Engineer: The target is bacterial cytochrome B5: MKVFTKEELSKHNGKNNVLAYIAYKGKVYDVSQSFLWRRGSHQVLHEAGKDLTRELEEAPHGPELLERVPIIGILEPD

The starting antibody Fv, numbered sequentially along each chain, is: VH: EVKLEESGGGLVQPGGSMKLSCVASGFTDKNYSVNWVRQSPEKGLEWVAEILIVGDESVTYYAESVKGRFTISSDKSKRSVYLQMNNLRAEDTGIYFCSLENPDGVYWGQGTLVTVSS VL: QAVVTQESALTTSPGETVTLTCRSSTGAVTVFNHANWVQEKPDHLFTGLIGGTNNRNPGVPARFSGSLIGDKAALTITGAQTDDEAIYFCALFIDDEWVFGGGTKLTVL

Analyst: All structures and binding outcomes here are computed predictions, not laboratory measurements.

Engineer: The first step is heavy Y32A/E101L. Y32 in CDR-H1 grazes target F35, while E101 in CDR-H3 rests against it and forms a salt bridge with target R38. Any binding benefit?

Analyst: None. It's a large predicted liability, with no reliable pose. Losing the charge pair may be responsible, though neither change is isolated.

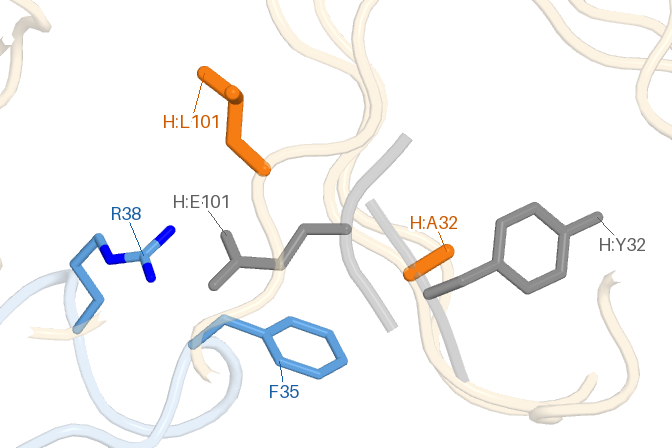
Heavy E101L/Y32A is overlaid on the earlier pose near target F35 and R38, with old side chains gray, new ones orange and target residues blue. Throughout, dashed lines are the polar contacts of just the one model drawn; only those that persist from model to model count as bonds in the text.

Engineer: Heavy N31 contacts target L36 and hydrogen-bonds to E67 and the E64 backbone. Heavy N102 brushes target F35, and heavy P103 lies against F35 and R68. Does N31F/N102I/P103S make a stronger partner?

Analyst: No, a predicted equivalent, so the start remains the running best. The phenylalanine meets target L36, H61 and L65, but the isoleucine and serine barely engage, and heavy D29 loses its salt bridge to target R68. Gains and losses may cancel.

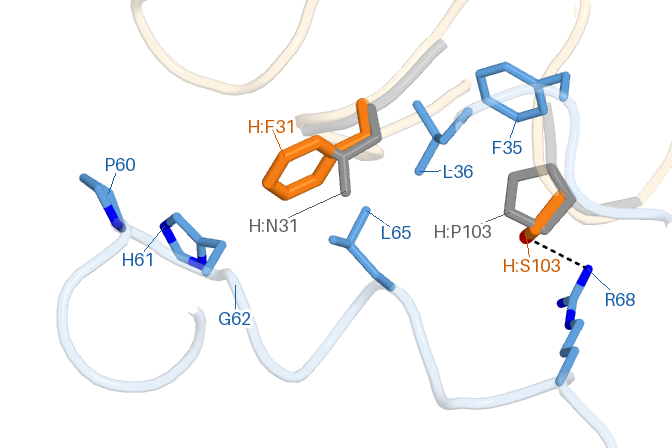
Heavy N31F/P103S is shown near target F35, L36, H61, L65 and R68.

Engineer: Heavy V54 in CDR-H2 skims target L36, H61 and L65. Light H34 in CDR-L1 contacts target Q33 and hydrogen-bonds to R38. What is the net effect of heavy N31T/V54I plus light H34F?

Analyst: No net effect is predicted. On the target, the threonine meets F35 and L36, the isoleucine L36 and H42, and the phenylalanine Q33 and R38. Added packing may only offset the lost hydrogen bonds.

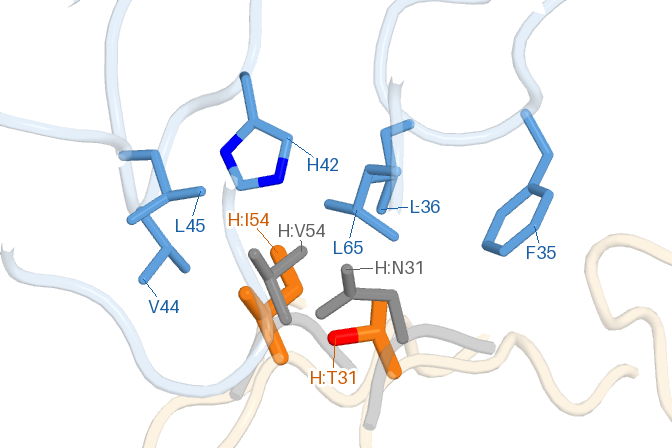
Heavy N31T/V54I is shown near target F35, L36 and H42.

Engineer: Does light H34F alone strengthen or weaken the complex?

Analyst: Neither, as modelled. The new ring still lies against target Q33 and R38, suggesting that the histidine's hydrogen bond is dispensable.

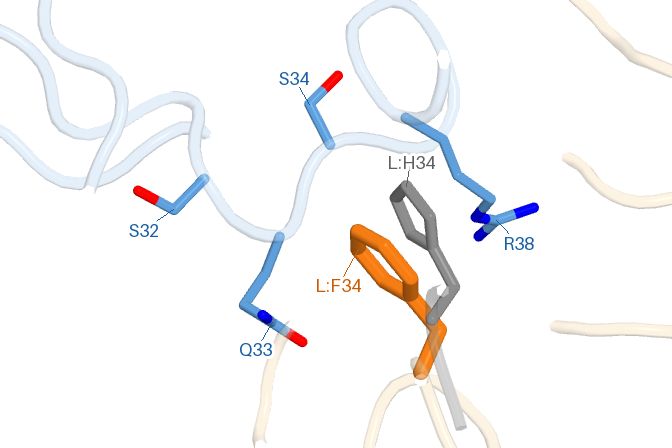
Light H34F is shown beside target S32, Q33, S34 and R38.

Engineer: Heavy E50 in CDR-H2 forms a salt bridge with target R39. What's the verdict on heavy E50L/P103V, which also replaces the proline beside target F35?

Analyst: Strongly unfavorable in the prediction, with no dependable pose. Leucine cannot balance arginine's charge, a plausible cause, though the valine may contribute.

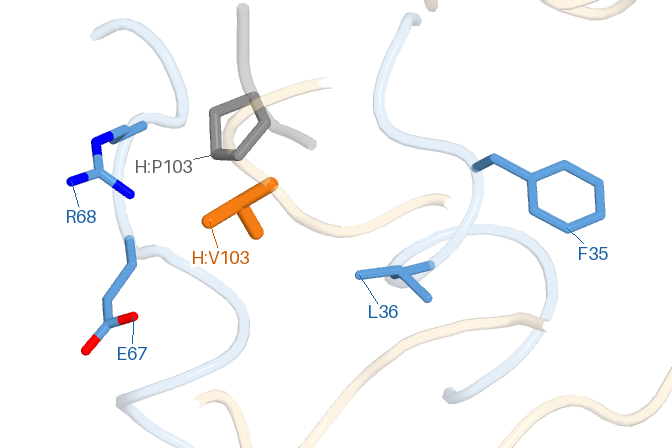
Heavy P103V is shown near target F35, L36, E67 and R68.

Engineer: Would heavy N102I alone, at the fringe of target F35, be a step backward?

Analyst: No, the prediction is more like standing still. Isoleucine also just brushes F35, probably too lightly to matter.

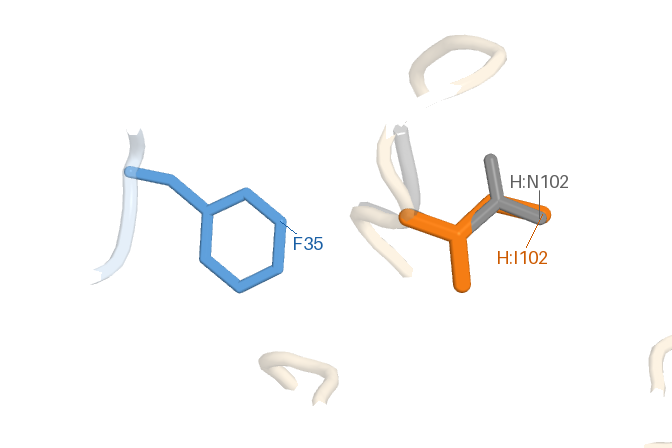
Heavy N102I is shown beside target F35.

Engineer: Light F32 rests on target G14 and A20, and light N54 in CDR-L2 hydrogen-bonds to target Q33. Any benefit from F32G/N54S?

Analyst: No predicted benefit, no harm. Neither smaller residue keeps a stable contact, so those interactions seem optional here. The start is still the running best.

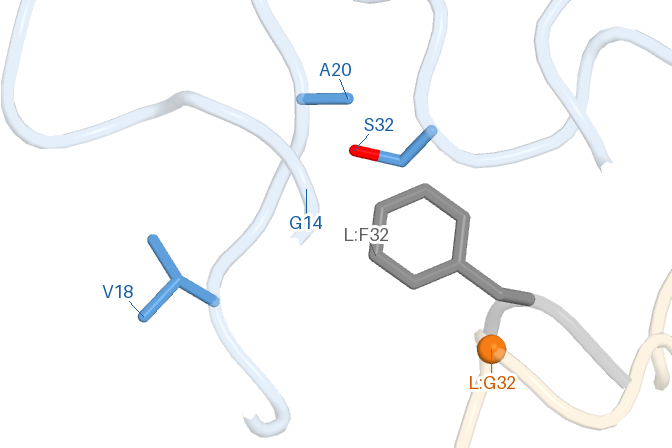
Light F32G is shown near target G14, V18, A20 and S32.

Engineer: Heavy K30 in CDR-H1 has no lasting contact. Does heavy K30D/N31Y plus light F32V, which also replaces the residues against target L36 and A20, make a stronger partner?

Analyst: Yes, a stronger predicted partner, and the new running best. The aspartate hydrogen-bonds to target H61, the tyrosine lies against F35, L36 and L65, and the valine meets N17 and L19. An aromatic ring on that hydrophobic patch and the new hydrogen bond may outweigh the contacts lost by heavy D29 and P103, but no single change can take the credit.

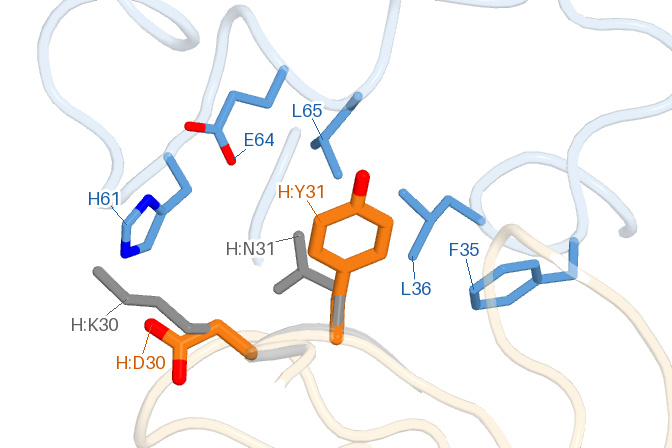
Heavy K30D/N31Y is shown near target F35, L36, H61 and L65.

Engineer: Light H34 now also hydrogen-bonds to the target S32 backbone. Light N57 in CDR-L2 has no stable contact, and light D96 in CDR-L3 touches target R39. What is the net effect of H34F/N57T/D96L?

Analyst: None is predicted, so these changes are dropped. The phenylalanine spans target S32, Q33, S34 and R38, and the threonine stays unengaged. The leucine retains a hydrogen bond to R39 made by the binder's backbone, which may explain why losing that acid is tolerated.

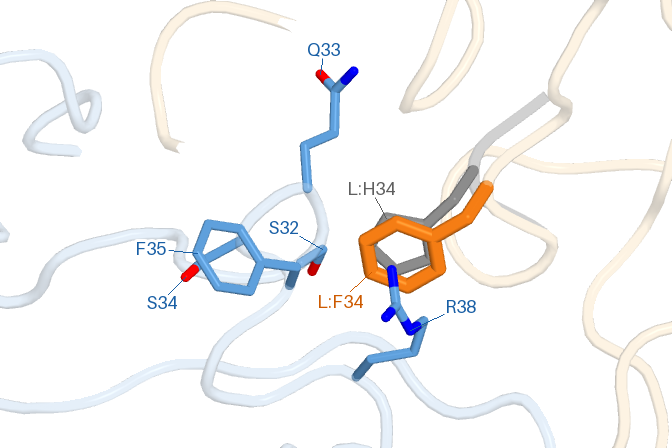
Light H34F is shown with target S32 through F35 and R38.

Engineer: Heavy Y31 covers the hydrophobic patch, heavy E50 pairs with target R39, and heavy V59 in CDR-H2 touches target Q43. Does Y31F/E50D/V59K strengthen or weaken the complex?

Analyst: It weakens the modelled complex. The phenylalanine keeps target L36 and L65 but loses F35, the aspartate still pairs with R39, and the lysine scarcely reaches Q43. Thinner packing or the acid's shorter reach could be responsible.

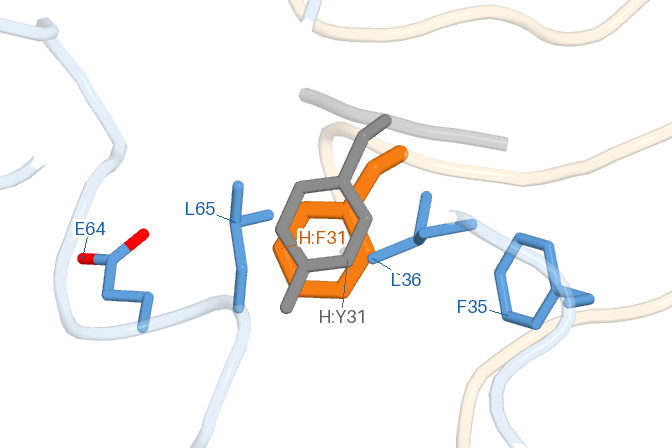
Heavy Y31F is shown near target F35, L36, E64 and L65.

Engineer: Heavy L52 in CDR-H2 leans on target F35, and light H34 still bonds to target S32 and R38. What's the verdict on heavy L52G plus light H34F?

Analyst: Favorable: much stronger predicted binding, making this the running best. The glycine has no persistent contact, while the phenylalanine spans target S32 through S34 and R38. Heavy D30 gains target P60, heavy Y31 gains L45, and heavy E50 adds a salt bridge to R38. Removing leucine's bulk may let the loops settle differently. Light H34F was neutral earlier, but without L52G alone, the gain belongs to the pair.

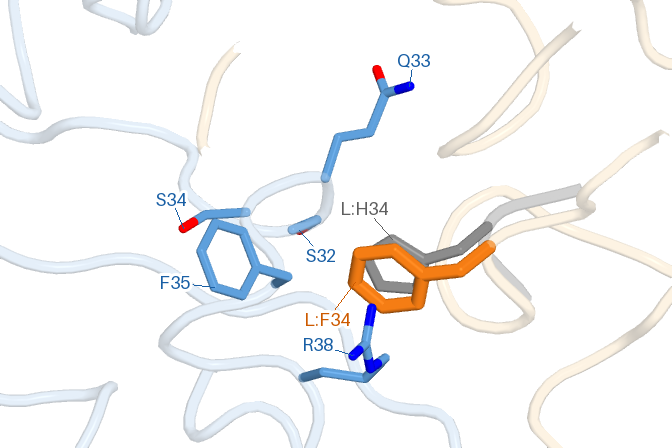
Light H34F is shown against target S32, Q33, S34 and R38.

Engineer: Heavy D30 now touches target P60, heavy Y32 grazes F35, and the backbone of light G52 in CDR-L2 hydrogen-bonds to target Q33. Would heavy D30M/Y32G plus light G52L be a step backward?

Analyst: Yes, predicted binding worsens sharply. The methionine disengages, the new glycine still grazes F35, and the leucine only skims Q33 and R38, without the hydrogen bond. Heavy Y31 also loses target L45 and P60. Crowding near Q33 or a displaced CDR-H1 could explain it.

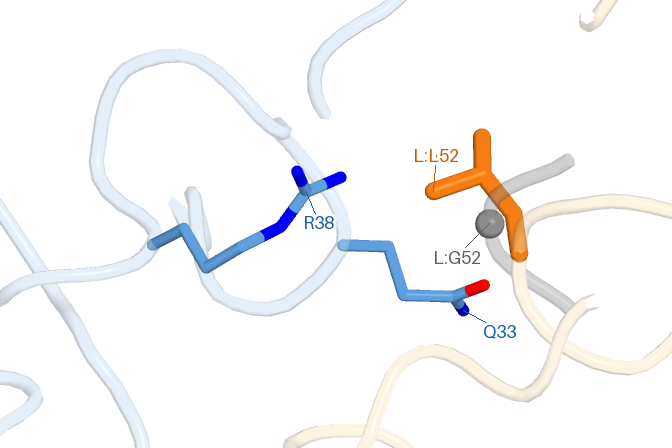
Light G52L is shown beside target Q33 and R38.

Engineer: Light F34 covers target S32 through S34 and R38, and light F93 in CDR-L3 lies against R38 and R39. Any benefit from F34L/F93I?

Analyst: None. It's a major predicted liability. The leucine keeps only target Q33 and R38, the isoleucine only R38, and hydrogen bonds to Q33 and Q43 disappear. Flat rings probably fit this loop and its arginines better than branched side chains.

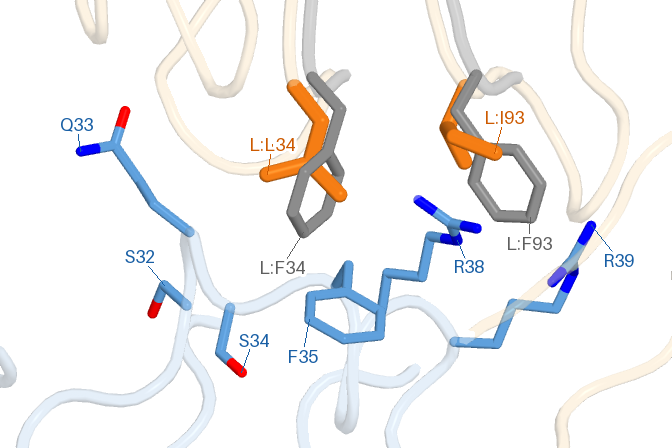
Light F34L/F93I is shown near target S32 through F35, R38 and R39.

Engineer: Heavy Y32 and N102 both brush target F35, and light F93 flanks those arginines. Does heavy Y32W/N102D plus light F93Y make a stronger partner?

Analyst: No, a weaker one by prediction. Both heavy positions remain marginal. The new tyrosine keeps the packing and hydrogen-bonds to target R39, but heavy E50 loses its bridge to R38. That loss may matter, though the contacts don't settle the cause.

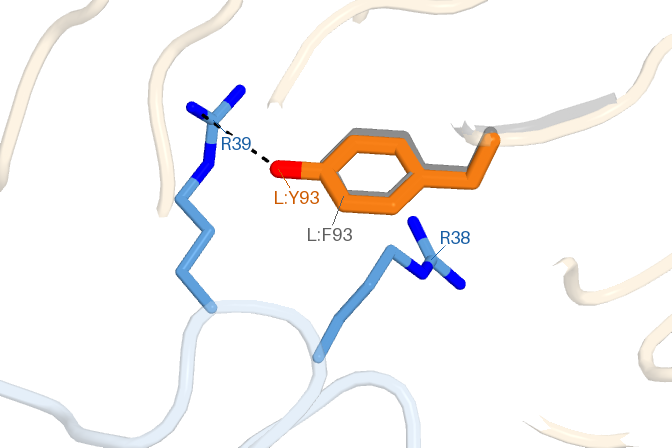
Light F93Y is shown beside target R38 and R39.

Engineer: In the running best, heavy P103 rests on target F35. What is the net effect of P103T?

Analyst: A net gain in predicted binding, and the change is kept. Threonine only grazes target F35, L65 and R68, while target Q43 trades a hydrogen bond from heavy E57 for packing by heavy V59. These contacts don't explain the gain; replacing proline might relax CDR-H3.

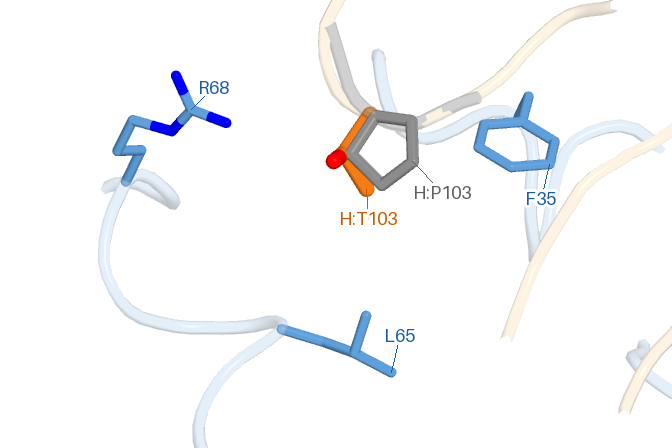
Heavy P103T is shown near target F35, L65 and R68.

Engineer: Which design is best overall?

Analyst: The one carrying heavy K30D/N31Y/L52G/P103T and light F32V/H34F, which has a confidently modelled interface and far better predicted binding than the start: VH: EVKLEESGGGLVQPGGSMKLSCVASGFTDDYYSVNWVRQSPEKGLEWVAEIGIVGDESVTYYAESVKGRFTISSDKSKRSVYLQMNNLRAEDTGIYFCSLENTDGVYWGQGTLVTVSS VL: QAVVTQESALTTSPGETVTLTCRSSTGAVTVVNFANWVQEKPDHLFTGLIGGTNNRNPGVPARFSGSLIGDKAALTITGAQTDDEAIYFCALFIDDEWVFGGGTKLTVL

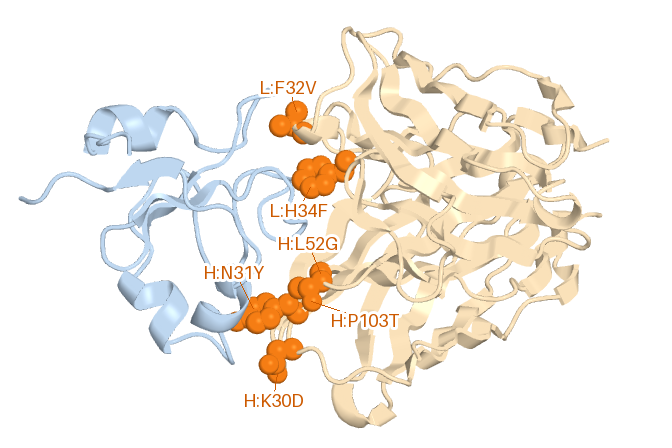
The whole final complex shows the target in pale blue, the binder in pale orange and side chains that differ from the start as orange spheres.

Engineer: What does this target want from a binder?

Analyst: The predictions favor acids facing its arginines: heavy E50, E101 and D104 pair with target R39, R38 and R68, respectively. They also favor aromatic rings at light 34, 93 and 98 around target R38, and tyrosine at heavy 31 against target L36, L45, P60 and L65. The best design supports these with aspartate at heavy 30, threonine at heavy 103, valine at light 32, and glycines at heavy 52 and light 52, whose backbones bond to target Q43 and Q33, respectively.

They argue against leucine at heavy 50 or 101, branched replacements for the rings at light 34 and 93, and bulk at light 52 alongside CDR-H1 changes. Each warning comes from combined changes, so individual blame remains uncertain.